# Side-chain replacements in an antibody Fv directed at a PilZ domain protein

The target was a bacterial PilZ domain protein: MVEKRKTGRSKKRLSLRFGTDTPSRLAFTEDVSPRGLFIKTTNLCPPGTLIQIELELPDSEPVFLEGMVRWSKKVPPQVIHLVRKSGMGIKITQFIAGEERYRRFIDELRRTP

The starting Fv, numbered sequentially along each chain, was: VH: EVQLVESGGGLVQPGGSLRLSCAASGFDNSDIRIHWVRQAPGKGLEWVASIKMSDGDTSYADSVKGRFTISADTSKNTAYLQMNSLRAEDTAVYYCARLIFYGGFYWGQGTLVTVSS VL: DIQMTQSPSSLSASVGDRVTITCRASQSIKKGLAWYQQKPGKAPKLLIYSTNILLSGVPSRFSGSRSGTDFTLTISSLQPEDFATYYCQQKDSTTSTFGQGTKVEIK

Backbone model:
């Protein structure tokens, strides 16, 4: 909750598919913002990678976007049960379709803590 | 910002050679496929060649096979189109492009190649 | 290789007209089709991908549809900024094929 105001990020679990060519790998967000996502996944891409994302929104059509991996974090197997934070921080580089739906959704989240 | 920038166009005589560059900026991913598409003056779009940056897999249009070679330098995040045995009909604006979702392209600004005596 | 036959090659229309452009694929395509707008001296601009998905920021007057191997771009009410050349594009995993283009001119 505290991070929401500083970064504009809201904790929200949304289903998505992602990939470098075709968005084929299933994953979920842990938080979302106007300009970024955190994707919880063990299928990591290195920083600087462009990925294609098909993001599911509640009760509306998907958002299609492209993002760049800003950082990735792999939790070693030995500690994964203690820290469930393997994933990627994504900067949204462009919206392919559904930008208005995404922005309305994010605005709604920021108004209803 | 992710961008593709073409360079290396110019005037060249028939039978000559020219190398075009497509510099990608804003990422360092080698998993994308870079395409070259050309457009002769007053004509439509013609796909020329592609290369997958990560493994160097290439494909060519029949009109350029044996004359053009596409290559990649992943350390510079750049693809090259080596054009040899140039002909007047190769005169065109050459665009580099990358794929987004299911077959759409985003394009660079283009570089003009003129093959003329 | 898949051939894309685009029609008409040109058309004249007035502001407010409904405009329809068709591309026919020589064989079935799996991933759908993209549509581009190009103005003189500019690179092509993607309007629609996957047959009927509008790119972000593209006006809702543009739409795409499919019937078998026939693909259609429709502009429901033509605006002054829509006078341009339009191309369809099919892509497989490594290659791409474009229609010949349709020039939309002011009447």
């Amino acid at each position: 909750m505290v991070e929401k105001r500083k970064t504009g990020r809201s904790k929200k679990r949304l289903s998505l598919r992602f990939g470098t060519d075709t968005p084929s790998r299933l994953a979920f967000t842990e938080d979302v913002s106007p300009r970024g996502l955190f994707i919880k996944t063990t299928n990591l891409c290195p920083p600087g990678t462009l990925i294609q994302i098909e993001l599911e929104l509640p009760d509306s059509e998907p958002v299609f976007l492209e993002g760049m991996v800003r950082w990735s974090k792999k939790v070693p197997p030995q500690v994964i049960h203690l820290v469930r934070k393997s994933g990627m921080g994504i900067k949204i580089t462009q919206f392919i379709a559904g930008e208005e739906r995404y922005r309305r959704f994010i605005d709604e989240l920021r108004r209803t803590p | 910002e992710v961008q593709l920038v073409e360079s290396g166009g110019g005037l060249v005589q028939p039978g000559g050679s020219l190398r075009l560059s497509c510099a990608a900026s804003g990422f360092d991913n080698s998993d994308i496929r870079i395409h070259w598409v050309r457009q002769a003056p007053g004509k439509g779009l013609e796909w020329v060649a592609s290369i997958k940056m990560s493994d160097g897999d290439t494909s060519y249009a029949d009109s350029v096979k044996g004359r053009f070679t596409i290559s990649a330098d992943t350390s510079k995040n750049t693809a090259y189109l080596q054009m040899n045995s140039l002909r007047a009909e190769d005169t065109a604006v050459y665009y580099c492009a990358r794929l987004i979702f299911y077959g759409g392209f985003y394009w660079g600004q283009g570089t003009l190649v003129t093959v003329s005596s | 290789d898949i051939q894309m036959t685009q029609s008409p090659s040109s058309l004249s229309a007035s502001v407010g007209d409904r405009v329809t452009i068709t591309c026919r694929a020589s064989q079935s395509i799996k991933k759908g089709l993209a549509w581009y707008q190009q103005k003189p001296g500019k690179a092509p601009k993607l309007l629609i991908y996957s047959t009927n998905i509008l790119l972000s920021g593209v006006p809702s007057r543009f739409s795409g549809s499919r019937s078998g191997t026939d693909f259609t771009l429709t502009i429901s009410s033509l605006q002054p900024e829509d006078f341009a050349t339009y191309y369809c594009q099919q892509k497989d995993s490594t290659t791409s094929t474009f229609g010949q283009g349709t020039k939309v001119e002011i009447k």

All structures and changes in binding described here were computed, and none was measured.

## Contacts around target Leu50 and Ile96

The first round made the replacement VH F27Y in CDR-H1, where phenylalanine had rested against target Leu50. Predicted binding was essentially unchanged, and phenylalanine stayed. Tyrosine only grazed target Leu50 and Met68, while VH Asn29 gained a hydrogen bond to target Thr49, so looser packing and a new polar contact may have cancelled.

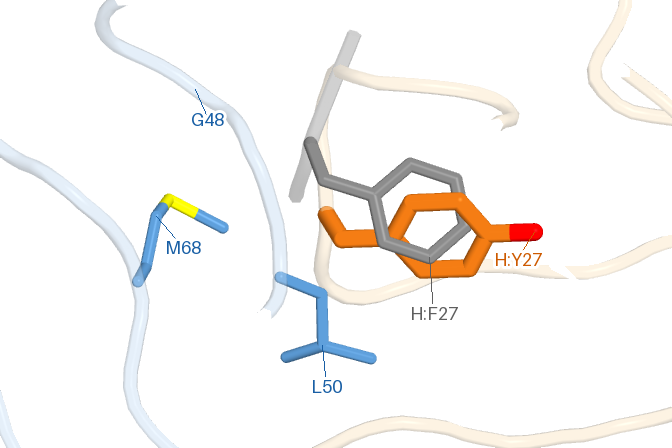
VH F27Y beside target Gly48, Leu50 and Met68, with the old side chain in gray, the new one in orange and the target's residues in blue. Dashes in these pictures mark polar contacts in a single prediction; a bond that most other predictions lack is treated as absent in the text.

Round 2 combined VH I32Q in CDR-H1 with VH I100L in CDR-H3. Ile32 had made no lasting target contact, whereas Ile100 had packed against target Ile96. The pair was predicted to bind better and was carried forward. VH Leu100 kept the Ile96 contact, and VH Gln32 lightly touched target Thr20 and Leu50. Target Phe64 now met VH Tyr102 instead of VH Phe101, which also left target Ile53 and Ile96. The loop may have settled more comfortably, but neither replacement could be credited alone.

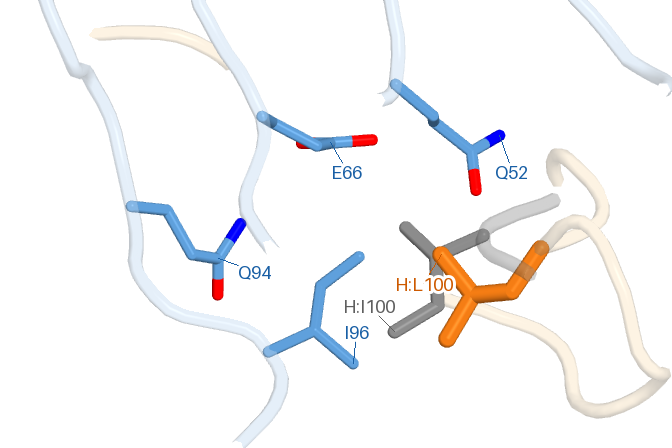
VH I100L with target Gln52, Glu66, Gln94 and Ile96.

Round 3 tested VH F105I, at a CDR-H3 position without steady target contact. It scored below the best design so far and was dropped. Isoleucine reached target Gln94 and Ile96, and other contacts formed, but the salt bridge from VH Lys52 to target Asp21 and the backbone hydrogen bond from VH Leu99 to target Gln52 were lost. Phenylalanine probably supported the loop geometry that allowed those interactions.

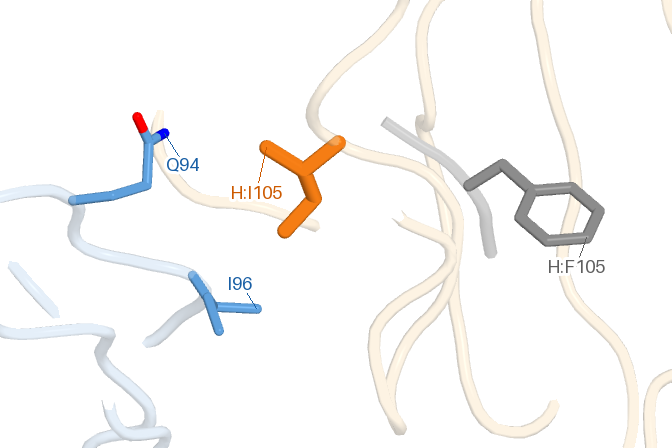
VH F105I near target Gln94 and Ile96, with the old binder laid onto the new pose.

In round 4, VL L55V shortened a CDR-L2 side chain that had packed against target Ile96. The calculation favored valine, which was retained. It only brushed Ile96, but VH Leu100 gained contact with target Gln52, suggesting that less bulk let the neighboring heavy-chain loop sit closer.

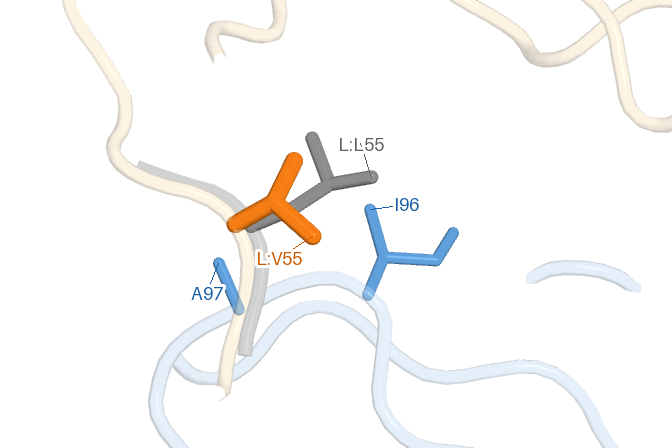
VL L55V with target Ile96 and Ala97.

## The target loop around Asp21, and CDR-L3

VH K52Y, in round 5, replaced the CDR-H2 lysine that formed the salt bridge with target Asp21. Predicted binding was sharply reduced, so lysine stayed. Tyrosine found no stable contact, and the loss of a complementary charge was the likely cause.

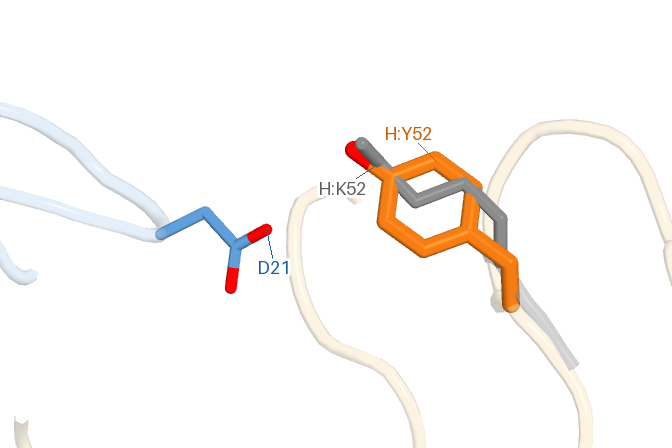
VH K52Y beside target Asp21.

Round 6 introduced VH L99N in CDR-H3, where the leucine backbone had hydrogen-bonded to target Gln52. This variant scored above the best design so far and took its place. The backbone bond persisted; VH Tyr102 gained packing against target Glu54 and VH Tyr106 against target Glu66, while VH Leu100 left Gln52. Asparagine may have acted indirectly, by adjusting how the loop presented its tyrosines.

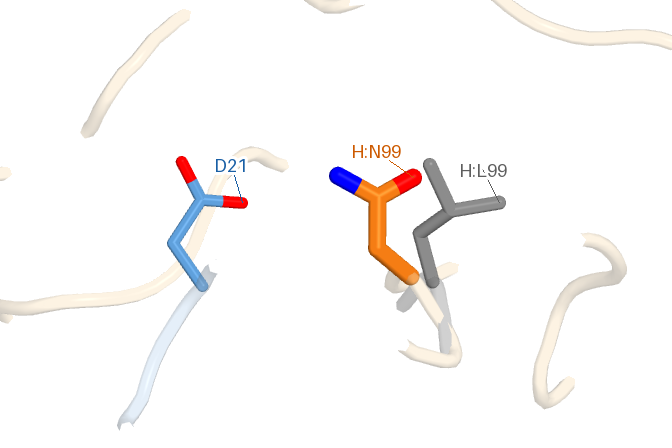
VH L99N near target Asp21.

Round 7 paired VH K52Y, again at the partner of target Asp21, with VH G103A, at a CDR-H3 glycine lacking steady contact. The combination was computed to be unfavorable and was discarded. VH Tyr52 merely skimmed target Thr20, and VH Ala103 made no lasting contact. Despite some new contacts nearby, VH Phe101 lost its packing against target Phe18, Gly19 and Asp21. The missing salt bridge probably contributed. The penalty was smaller than in round 5, but alanine could not be credited, since VH Asn99 was now also present.

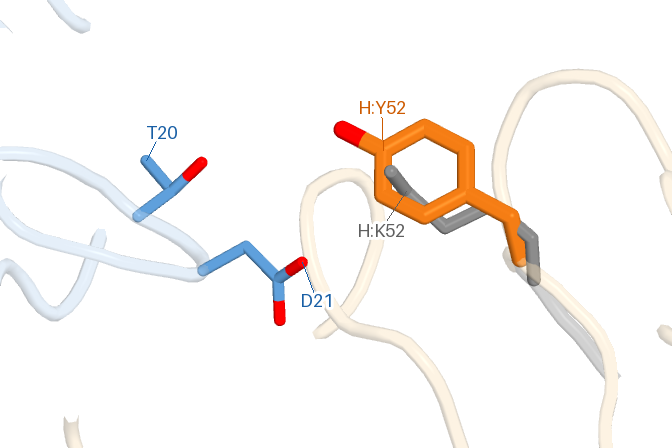
VH K52Y with target Thr20 and Asp21.

In round 8, VL K91D reversed a charge in CDR-L3, where lysine had no steady contact with the target. Predicted binding improved, and the replacement was kept. Aspartate made no such contact either, so the contacts did not explain the gain. A long-range attraction to this lysine- and arginine-rich target was one possibility.

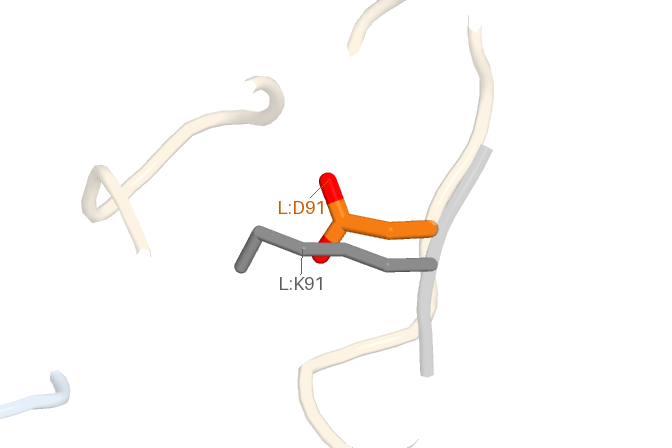
VL K91D, with no target residue close enough to be drawn.

## The target strands and the segment from Gln94 to Glu99

Round 9 made the replacement VH R98K at the base of CDR-H3, where arginine had formed a salt bridge with target Glu66. The variant was predicted to bind worse, and arginine remained. Lysine kept the bridge, and VH Gln32 gained a hydrogen bond to the backbone of target Leu50. Charge alone thus seemed insufficient; the broad guanidinium group of arginine may have engaged the carboxylate better.

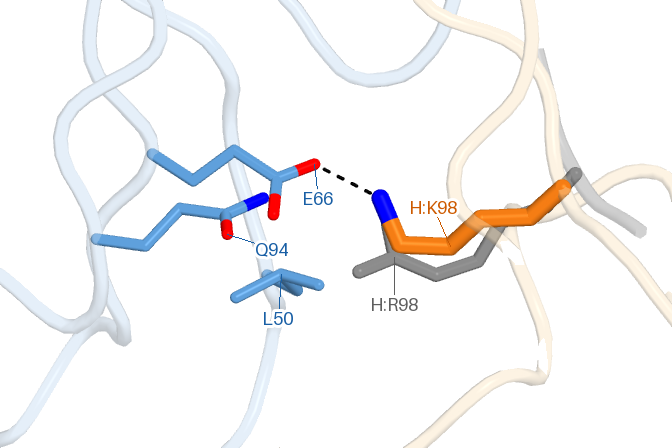
VH R98K with target Leu50, Glu66 and Gln94.

VL S56L followed in round 10. This CDR-L2 serine had shared a backbone-to-backbone hydrogen bond with target Ile96 and had also bonded to the backbones of target Gly98 and Glu99. The calculation disfavored leucine, which was not adopted. It preserved the Ile96 bond and packed against target Phe95 and Glu99, but the bonds to Gly98 and Glu99 vanished, as did the contact of VH Val2 with target Thr93. Nonpolar packing apparently compensated poorly for a side chain that satisfied exposed backbone groups.

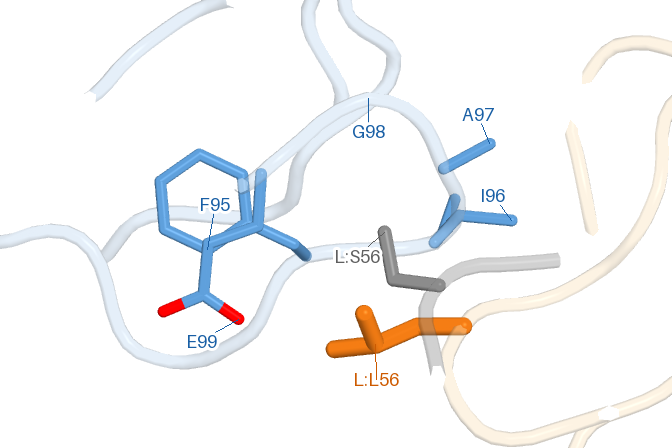
VL S56L against target Phe95 to Glu99.

Round 11 examined VH Y106L in CDR-H3, where tyrosine had both hydrogen-bonded to and packed against target Gln94. The variant scored level with the best design so far, which was left as it stood. Leucine touched target Glu66 and Gln94 only lightly, implying that the tyrosine's hydrogen bond contributed little overall.

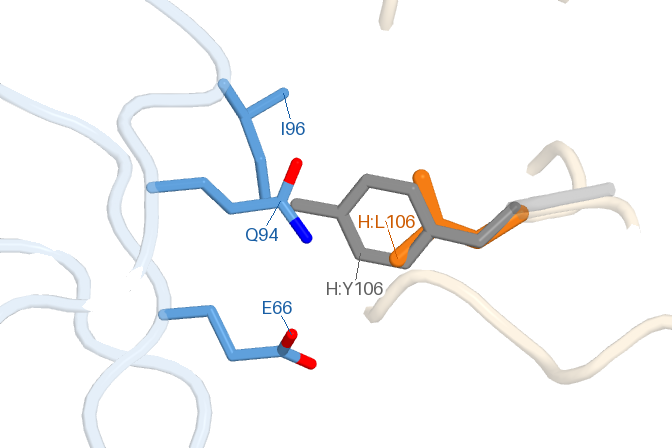
VH Y106L with target Glu66, Gln94 and Ile96.

In round 12, VH Q32K replaced the glutamine that had grazed target Thr20 and Leu50. No appreciable change in binding was predicted, and glutamine was kept. Lysine formed a hydrogen bond to the Leu50 backbone, a gain perhaps offset by the cost of drawing a charged group out of water.

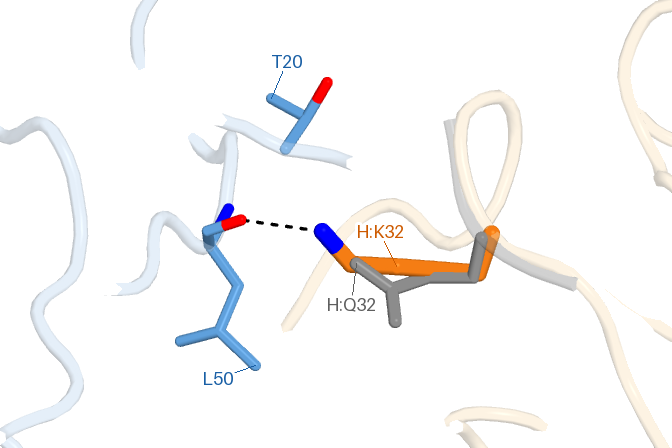
VH Q32K beside target Thr20 and Leu50.

## CDR-L2 and the surface around target Phe64

Round 13 joined VL I53V with VL S56D. Ile53 had packed against target Phe64, and Ser56 had bonded to the target backbone at Ile96, Gly98 and Glu99. The calculation neither favored nor disfavored the pair, and it was not taken forward. Valine still reached Phe64. Aspartate kept the hydrogen bonds and touched target Ala97, although it lay near the like charge of Glu99. This was consistent with a preference for a small hydrogen-bonding side chain at VL position 56, though opposing effects could have been hidden within the pair.

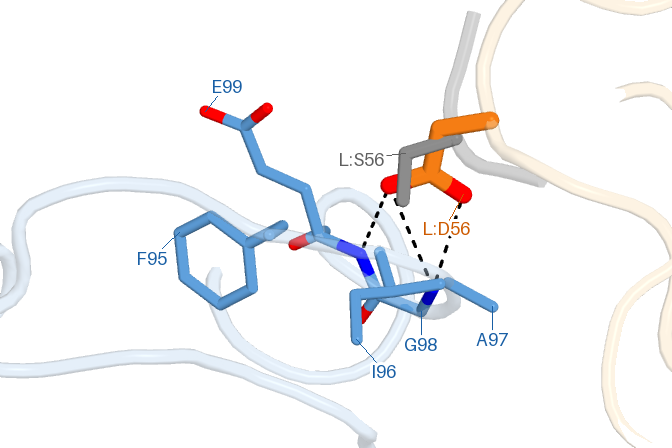
VL S56D against target Phe95 to Glu99.

VL L54G, in round 14, removed the side chain of a CDR-L2 residue in only marginal contact with target Ala97. Predicted binding stayed about the same, and leucine remained. Glycine made the same faint contact, suggesting that the side chain played little part in the interface.

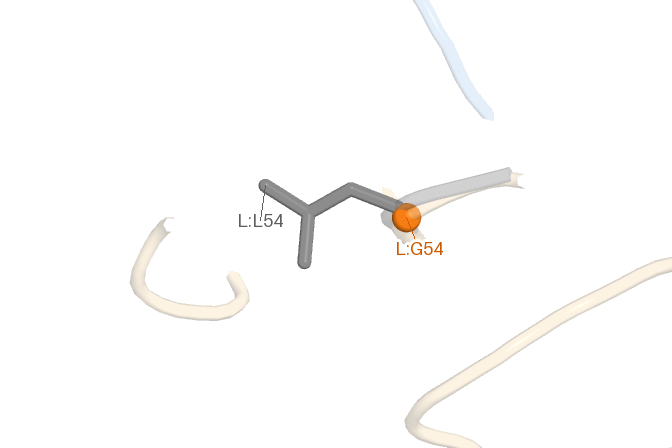
VL L54G, with no target residue near enough to be drawn.

Round 15 combined VH Y106D, at the tyrosine bonded to target Gln94, with VL Y49H, at a framework tyrosine lying against target Phe64 and Ile96. The pair scored far below the best design so far and was rejected. The complex could not be modelled with confidence, so no new contacts could be assigned. Aspartate may have been repelled by target Glu66, or histidine may have covered the hydrophobic patch poorly. The earlier tolerance of leucine at VH position 106 did not settle which, since leucine is uncharged.

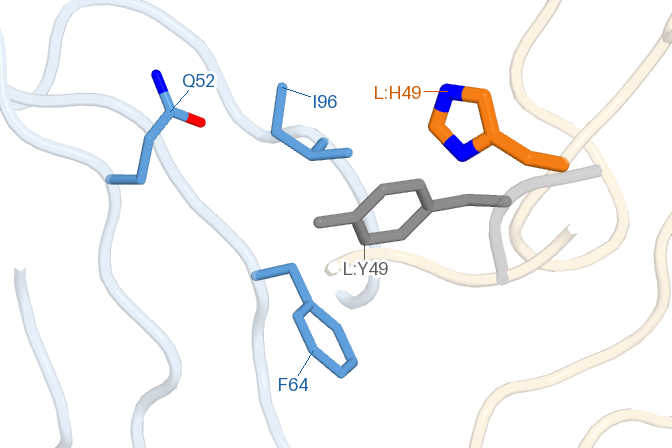
VL Y49H with target Gln52, Phe64 and Ile96.

In round 16, VH Y102W enlarged a CDR-H3 residue that had packed against target Pro23, Glu54 and Phe64 and hydrogen-bonded to Glu54. Predicted binding was reduced, and tyrosine was retained. Tryptophan kept only the Phe64 contact, probably because its larger ring fitted poorly and lacked a hydroxyl to reach Glu54.

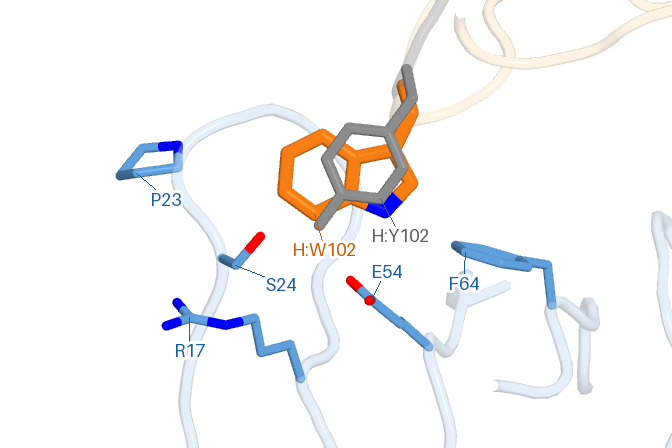
VH Y102W among target Arg17, Pro23, Ser24, Glu54 and Phe64.

## The interface as a whole

The best design overall emerged from round 8 and carried VH I32Q, L99N and I100L with VL L55V and K91D. It was predicted to bind far better than the starting Fv, and its interface was modelled with confidence.

Its sequence was: VH: EVQLVESGGGLVQPGGSLRLSCAASGFDNSDQRIHWVRQAPGKGLEWVASIKMSDGDTSYADSVKGRFTISADTSKNTAYLQMNSLRAEDTAVYYCARNLFYGGFYWGQGTLVTVSS VL: DIQMTQSPSSLSASVGDRVTITCRASQSIKKGLAWYQQKPGKAPKLLIYSTNILVSGVPSRFSGSRSGTDFTLTISSLQPEDFATYYCQQDDSTTSTFGQGTKVEIK

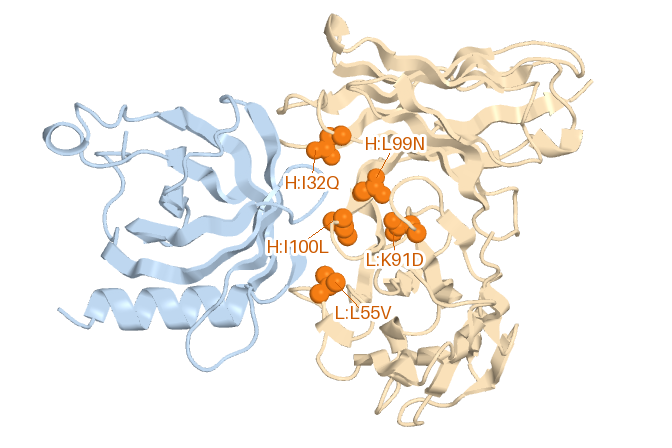
The whole final complex, with the target in pale blue, the binder in pale orange and the side chains that differ from the start as orange spheres.

The predictions favored positive partners for two target carboxylates: VH Lys52 for Asp21, and arginine rather than lysine at VH position 98 for Glu66. They favored tyrosine at VH position 102, spanning target Pro23, Glu54 and Phe64, and a small polar residue at VL position 56 for the target backbone at Gly98 and Glu99. In the best model, VH Phe101 lay along the target stretch from Phe18 to Pro23, while VH Leu100, VL Tyr49 and VL Ile53 provided nonpolar cover for target Phe64 and Ile96. Gains came with VH Asn99, VL Val55 and VL Asp91, whose side chains made little direct contact.

The calculations argued against tyrosine at VH position 52, tryptophan at VH 102, isoleucine at VH 105, leucine at VL 56, and the pairing of VH Asp106 with VL His49. New contacts were generally not favored when they came at the cost of an existing salt bridge or hydrogen bonds to the target backbone.